Mutating a helical minibinder against a DUF2730 family protein

The starting design was an 83-residue minibinder whose two helices lay along the helices of its target, a DUF2730 family protein from Nitratireductor.

Target sequence: MDLQPIVPWLSAAALIISLGTSVSTLLTSGAKQNAKKIADLDESSKGLESRVQELETEMRHMPDKDAVHRLELTLKDMSAEIMKIGTSADQSARTTARVEAYLLEQKKSRA

Starting binder: DDDSGDDTVDRLIKAKHKGQIKVLKPLLAILEKYEAKLKVDIKILKKLGKAGAKVKKVAEKTAKQNKKAQKGIKKFIKELKAS

Predicted structure:
């Protein structure tokens, strides 16, 4: 049994899963716990928005290969944020459907 | 005829839906801001021709992901409001 080659993969996967779990927790948790997490996410998105705006202004006036590359990196960060948001919302919708189906089944069985 | 249990379940479901909508709306707003930036980026990169072509493809793929995520969130909010 050789687990050593997969240990770095498990660490990377755990980081990605942890970020996805944080957004998923937002969608399943109570409002008080979510206020700080929503503020943190809003701050992160404002940071990305500002980086993109700065690069857009730079590229309109003096485009160069470094500015184009920095925009590429920023767009990849934005793509990761979008995927996290979309995946977590989809997972929350599926969980909600399961919980409501269970509760509706309980209502019918009490009749 | 006991409807006190039904009222409690209905209140719990409605409270959960309210909490989910309060999270989903800010997430949708973030995606809408990203969409606006992506449209500007695609226009700028198109003007650069070959120099921007690779990054323009990244921006276009990101915009497609963004539309898919927005559609999913809008559908979910609509479902939560209908119940």
């Amino acid at each position: 049994m050789d687990l050593q080659p997969i240990v770095p993969w498990l660490s990377a996967a755990a980081l990605i899963i942890s970020l996805g779990t944080s957004v998923s927790t937002l969608l399943t948790s109570g409002a008080k716990q979510n206020a700080k997490k929503i503020a943190d996410l809003d701050e992160s998105s404002k940071g990305l928005e500002s980086r993109v705006q700065e690069l857009e202004t730079e590229m309109r006036h003096m485009p160069d290969k470094d500015a184009v590359h920095r925009l590429e990196l920023t767009l990849k960060d934005m793509s990761a944020e979008i995927m996290k948001i979309g995946t977590s919302a989809d997972q929350s919708a599926r969980t909600t459907a399961r919980v409501e189906a269970y509760l509706l089944e309980q209502k019918k069985s009490r009749a | 005829d006991d409807d006190s249990g039904d009222d409690t379940v209905d209140r719990l479901i409605k409270a959960k839906h309210k909490g989910q909508i309060k999270v989903l709306k800010p997430l949708l707003a973030i995606l809408e801001k990203y969409e606006a930036k992506l449209k500007v980026d695609i226009k700028i990169l198109k003007k650069l021709g070959k120099a921007g072509a690779k990054v323009k493809k990244v921006a276009e793929k990101t915009a497609k992901q963004n539309k898919k995520a927005q559609k999913g969130i809008k559908k979910f909010i609509k479902e939560l409001k209908a119940s």

The first binder helix ran from target Lys107, past a hydrophobic patch around Met78, Ile82 and Ile85, to Pro63. The second returned along the target from Val68 to Ala93. All structures and outcomes here were computed, and none was confirmed by experiment. Each step mutated the reference, meaning the best binder so far, and was compared with it.

Step 1 paired Lys16Ala with Ile44Leu in the first helix. Lys16 had grazed target Thr28, while Ile44 lay against target Glu56, Met59 and Arg60. The pair scored above the start and became the reference. Ala16 met target Leu27, Leu44 kept Glu56 and Arg60, and binder Leu12 and Ile13 reached target Leu103 and Leu104. This added hydrophobic packing may explain the gain.

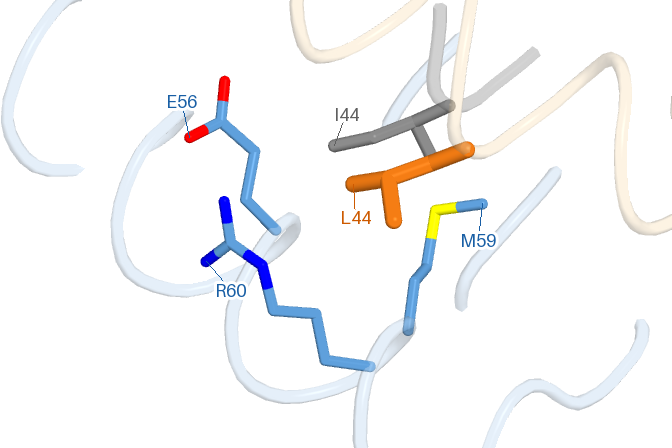
Ile44Leu beside target Glu56, Met59 and Arg60, with the old side chain gray, the new one orange and target residues blue. Dashes in these pictures mark polar contacts in a single prediction; only those that persist from model to model count as bonds in the text.

Step 2 made Val58Asn in the second helix, where valine had brushed target Glu72, Leu75 and Lys76. It was predicted to be severely damaging and was dropped. Asn58 hydrogen-bonded to Glu72, but binder Thr62 lost target Met78. The bond probably did not repay the cost of partly burying a polar amide.

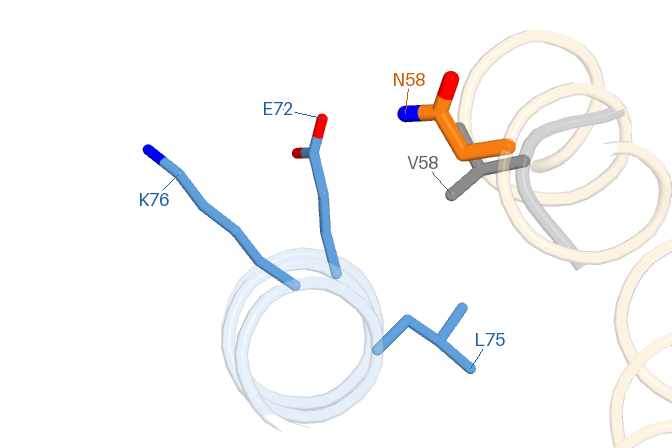
Val58Asn beside target Glu72, Leu75 and Lys76.

Step 3, Tyr34Phe, altered a ring nestled among target Ser45, Leu48, Met78, Glu81 and Ile82. Predicted to be advantageous, it was kept. Phenylalanine held the same partners, and binder Leu27 gained target Ile38. This largely hydrophobic pocket seemingly suited a ring without a hydroxyl.

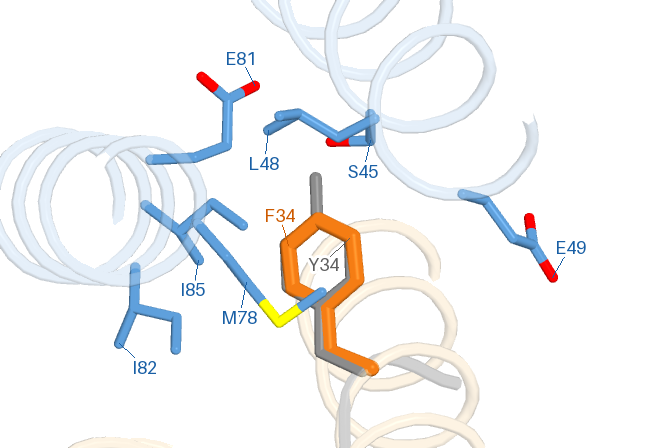
Tyr34Phe among target Ser45, Leu48, Met78, Glu81 and Ile82.

Step 4, Leu12Val, shortened a side chain that touched target Val23 and Leu103. The variant scored far below the reference and was discarded. Valine found no lasting contact, suggesting that leucine's reach mattered.

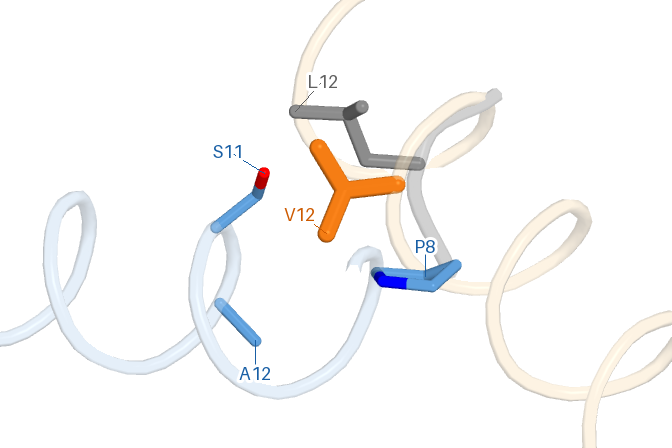
Leu12Val near target Pro8, Ser11 and Ala12, with the old binder overlaid on the new pose.

Step 5 combined Asp6Ser, Ile13Lys and Ile73Phe. Asp6 had touched target Lys107 and formed a salt bridge with Arg110. Ile13 lay on target Glu100, Leu103 and Leu104, and Ile73 on target Ala89. The set was predicted to be severely damaging and was rejected. No reliable pose emerged, so a lost salt bridge or a charge among leucines is only a possible cause.

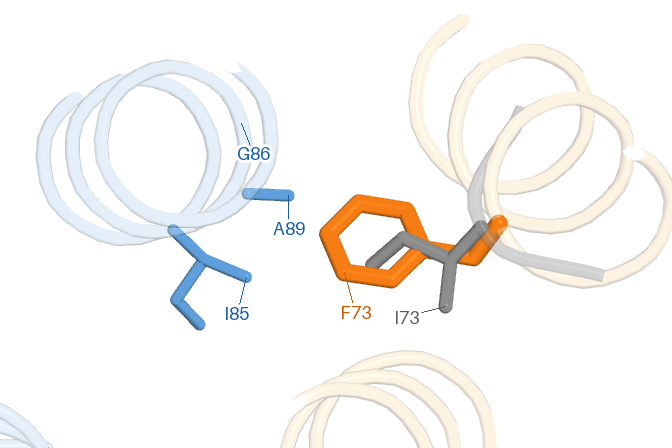
Ile73Phe overlaid on the earlier pose, near target Ile85, Gly86 and Ala89.

Step 6 introduced Pro26Val, Ala51Arg and Val58Ile. Pro26 had rested on target Ile38, while Ala51 skimmed target Val68 and Val58 the target surface around Glu72. This variant scored above the reference and replaced it. Val26 kept Ile38, Arg51 hydrogen-bonded to the backbone of target Pro63, and Ile58 settled against Glu72. Removing a mid-helix proline may have helped, as may either new contact.

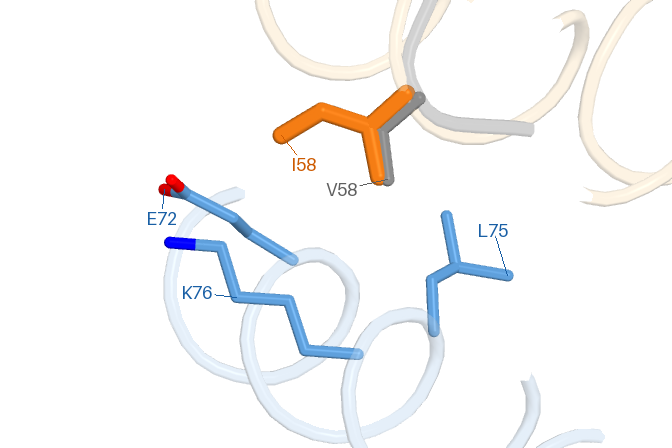
Val58Ile beside target Glu72, Leu75 and Lys76.

Step 7 tried Leu27Glu and Leu45Asn. Leu27 had covered target Ile38, Ile85 and Ala89, and Leu45 target Leu71. The pair scored below the reference and was dropped. Glu27 formed a salt bridge with target Lys37 and touched Leu41 and Ile85, but Asn45 made only glancing contact. The charge pair apparently could not replace the leucines' hydrophobic packing.

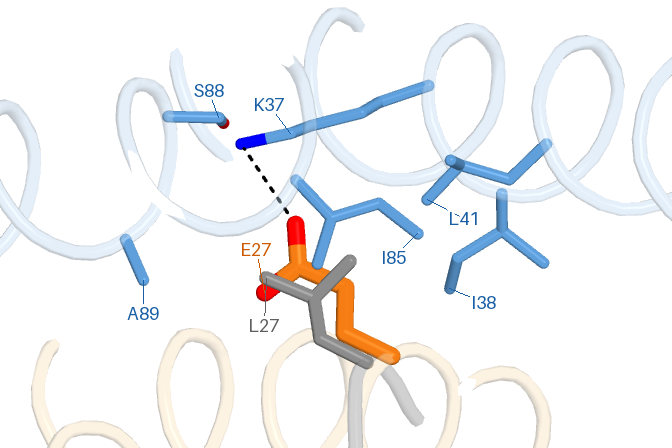
Leu27Glu among target Lys37, Ile38, Leu41, Ile85 and Ala89.

Step 8 brought Ile13Ser, Val55Ile and Ala69Pro. Ile13 had sat on the target's Leu103 patch, Val55 on target Val68 and Glu72, and Ala69 at the edge of target Ile82. Predicted to be heavily damaging, the set was discarded. The binder could not be placed reliably; proline may have disrupted the second helix, and serine offered little hydrophobic surface.

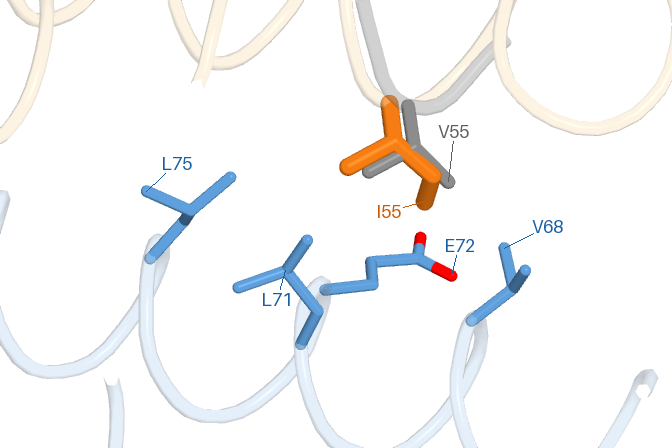
Val55Ile near target Val68, Leu71, Glu72 and Leu75.

Step 9 joined Leu12Ile and Ala69Met, at positions touching target Leu103 and, faintly, Ile82. It scored below the reference and was not kept. Met69 reached target Ile82 and Gly86, but Ile12 traded Leu103 for target Val23. As with valine, a beta-branched side chain may have fitted position 12 poorly.

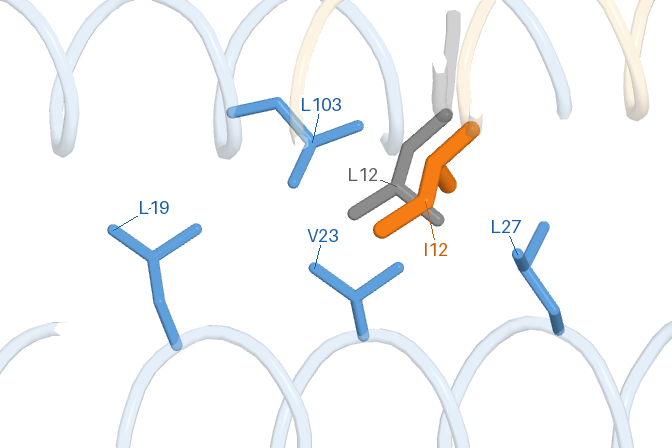
Leu12Ile near target Leu19, Val23, Leu27 and Leu103.

Step 10 made Phe34Asp, Thr62Ala and Gln65Asn. Phe34 had filled the central pocket, Thr62 touched target Met78 and Ser79, and Gln65 hydrogen-bonded to that serine. The variant fell far below the reference and was rejected. There was no dependable pose, though a carboxylate in the ring's hydrophobic pocket was a plausible cause.

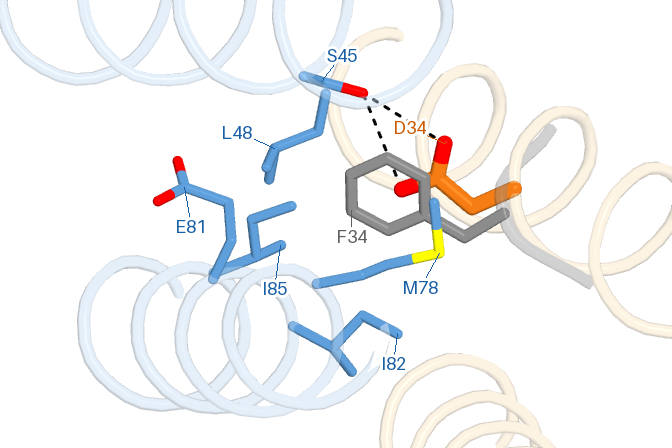
Phe34Asp among target Leu48, Met78, Glu81, Ile82 and Ile85.

Step 11 combined Lys37Ser, Asp41Glu and Ile58Gly. Lys37 had hydrogen-bonded to target Gln53 and formed a salt bridge with target Glu56, which also lay close to binder Asp41. Ile58 touched target Glu72. The set was predicted to be severely damaging and was dropped. Its placement was uncertain, but removing the positive charge between two acids, or putting glycine in a helix, could have been costly.

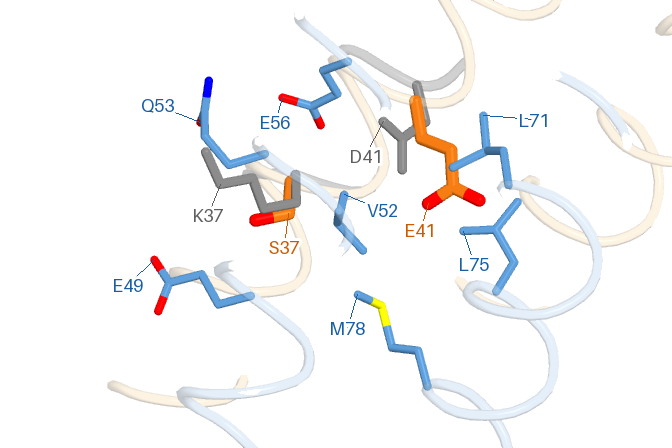
Lys37Ser and Asp41Glu overlaid on the earlier pose, near target Glu49, Val52, Gln53 and Glu56.

Step 12 tried His17Tyr, Gln20Asn and Ile58Trp. His17 had hydrogen-bonded to target Glu100 and Gln20 to target Ser92 and Thr96, while Ile58 lay on target Glu72. Scoring far below the reference, the variant was discarded. The binder moved: Tyr17 met target Ala31, Trp58 met target Leu10, and Asn20 had no stable partner. The bulkier rings perhaps did not fit the earlier arrangement.

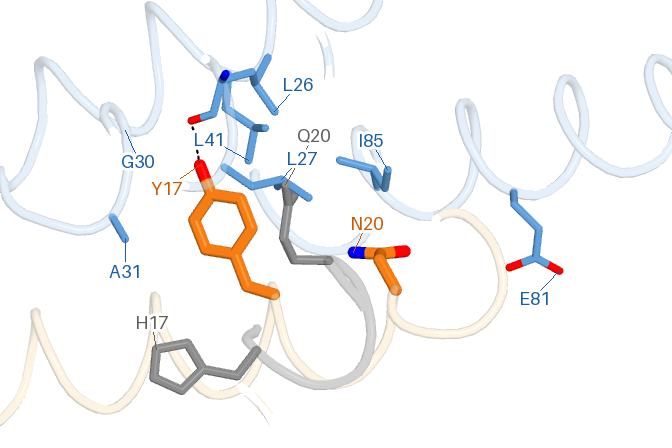
Gln20Asn and His17Tyr near target Leu27, Ala31, Leu41 and Ile85, with the old binder overlaid on the new pose.

Step 13 introduced Gln20Ala, Leu48Ile and Lys68Ala. Gln20 had bonded to target Ser92 and Thr96, Leu48 touched target Pro63, and Lys68 had no regular partner. The set was predicted to be advantageous and became the reference. Ala20 rested on Thr96, Ile48 kept Pro63, and binder Phe76 gained target Asp90. Glutamine's hydrogen bonds seemed dispensable, though no single mutation could be credited.

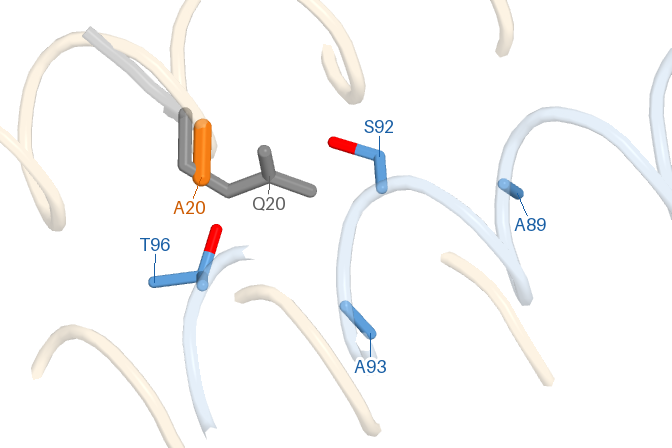
Gln20Ala beside target Ala89, Ser92, Ala93 and Thr96.

Step 14 made Asp2Glu, Leu38Ile and Leu45Tyr. Asp2, in the opening loop, had grazed target Arg110, while the leucines touched target Met78 and Leu71, respectively. The result scored far below the reference and was dropped. Ile38 kept its partner and Tyr45 spread over target Met59, Leu71 and Leu75, but binder Ile30 lost target Asp42 and Ser45. The larger ring may have loosened packing farther along the helix.

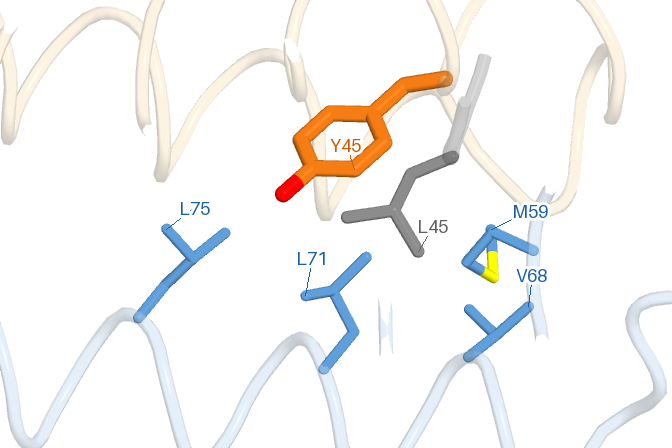
Leu45Tyr among target Met59, Val68, Leu71 and Leu75.

Step 15 paired Asp41Asn with Leu80Ile. Asp41 had sat by the like charge of target Glu56, and Leu80 brushed target Thr96. The pair was predicted to be damaging and was not kept. Asn41 touched target Leu71 and Ile80 had no lasting contact. Binder Lys37 lost its salt bridge to Glu56, so the aspartate may have helped position that lysine.

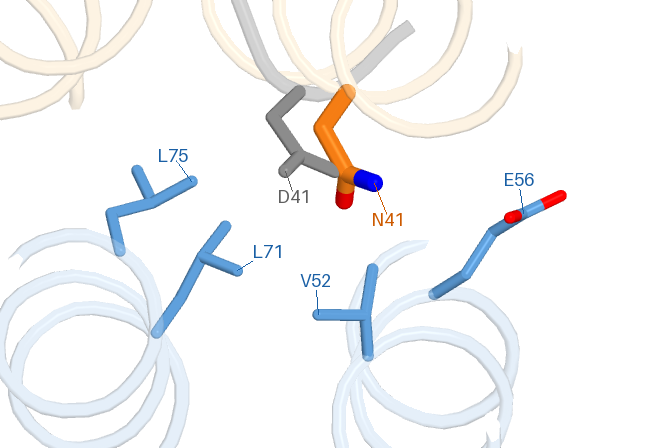
Asp41Asn near target Val52, Glu56, Leu71 and Leu75.

Step 16 combined the reversions Ala16Lys and Ile58Val with Glu79Lys. Ala16 had skimmed target Thr96 and Val99, Ile58 touched target Glu72, and Glu79 had no consistent partner. The variant scored far below the reference and was rejected. Lys16 pressed on target Leu27, Thr96 and Val99, Val58 made only light contact, and the binder shifted. Crowding at position 16 and looser packing at 58 may both have contributed.

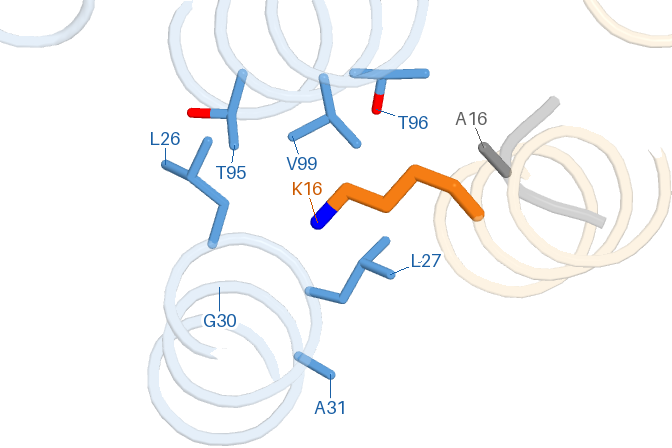
Ala16Lys near target Leu27, Thr96 and Val99.

Step 17 brought Ile13Gln, Leu24Tyr and Asp41Ser, at positions lying against the target's Leu103 patch, Ala89 and Glu56, respectively. Predicted to be damaging, it was dropped. Tyr24 hydrogen-bonded to the backbone of target Ala93 and Ser41 to Glu56, but Gln13 scarcely reached its patch and binder Lys37 again lost its salt bridge. Those losses probably outweighed the new bonds.

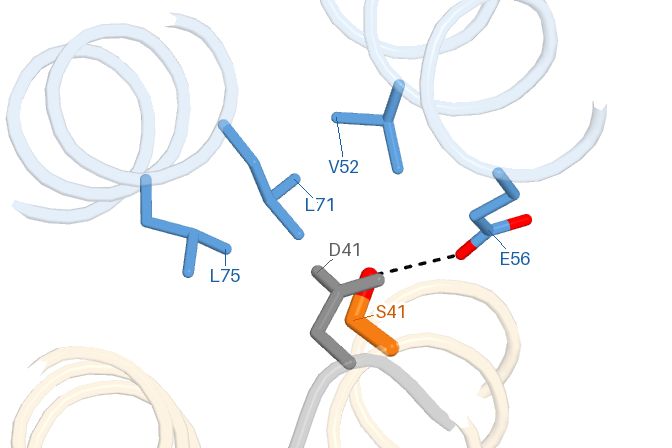
Asp41Ser near target Val52, Glu56, Leu71 and Leu75.

Step 18 tried Leu45Trp and Gln65Thr. Leu45 had touched target Leu71, and Gln65 bonded to target Ser79 while leaning on Ile82. The pair scored far below the reference and was discarded. No trustworthy pose resulted; tryptophan may have been too large, or threonine too short.

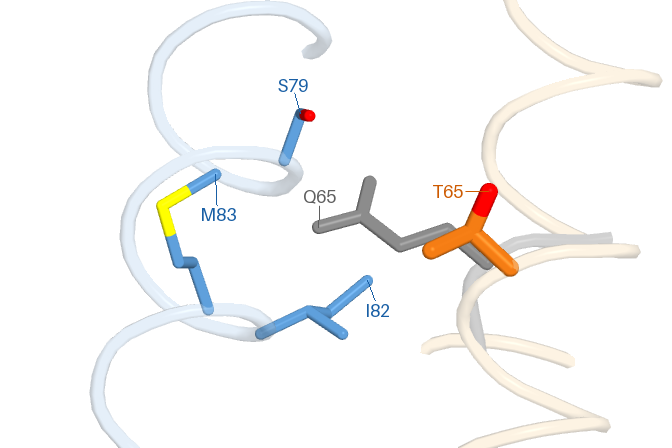
Gln65Thr overlaid on the earlier pose, near target Ser79, Ile82 and Met83.

Step 19 made Asp2Ser, Leu31Val and Val55Thr. Asp2 had grazed target Arg110, Leu31 spanned target Ile82 and Ile85, and Val55 touched target Val68 and Glu72. The set was predicted to be damaging, and the reference stood. Val31 lost Ile82, and Thr55 exchanged Val68 for target Leu71. Thinner hydrophobic cover may have offset contacts gained along the second helix.

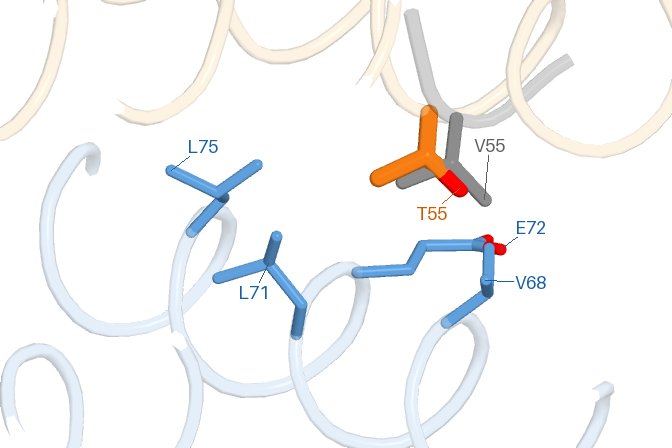
Val55Thr near target Val68, Leu71, Glu72 and Leu75.

The best design came from step 13 and scored far above the start, with a confidently predicted interface. It carried Lys16Ala, Gln20Ala, Pro26Val, Tyr34Phe, Ile44Leu, Leu48Ile, Ala51Arg, Val58Ile and Lys68Ala.

Final binder: DDDSGDDTVDRLIKAAHKGAIKVLKVLLAILEKFEAKLKVDIKLLKKIGKRGAKVKKIAEKTAKQNKAAQKGIKKFIKELKAS

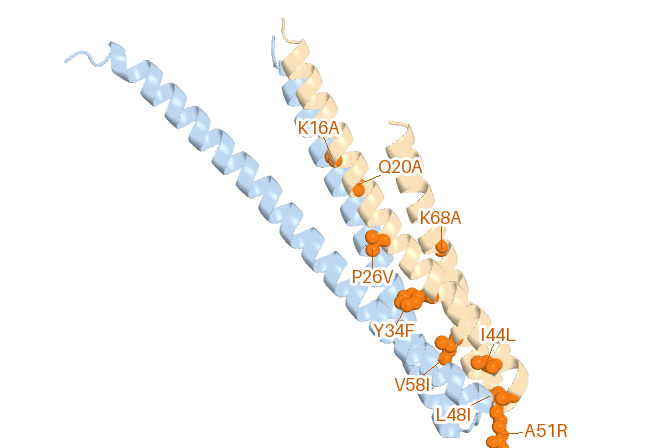
The whole final complex, with the target pale blue, the binder pale orange and side chains that differ from the start as orange spheres.

The predictions favored a hydrophobic center, with binder Leu27, Leu31 and Phe34 covering the target around Met78, Ile82 and Ile85, and phenylalanine preferred to tyrosine. At one end they favored binder Leu12 and Ile13 against target Leu103. At the other they favored medium-sized aliphatic residues, binder Leu45, Val55 and Ile58, along target Val68, Leu71 and Glu72. The preferred design also had small side chains at binder positions 16 and 20, and kept polar links from binder Lys37 to target Glu56, with binder Asp41 alongside, and from binder Gln65 to target Ser79.

Only positions 12, 34 and 58 were mutated alone, so the other preferences are less certain. Overall, the predictions argued against shortening well-packed leucines, making hydrophobic contact positions polar, or placing large rings at 45 and 58, even when the change offered a new hydrogen bond, salt bridge or wider contact.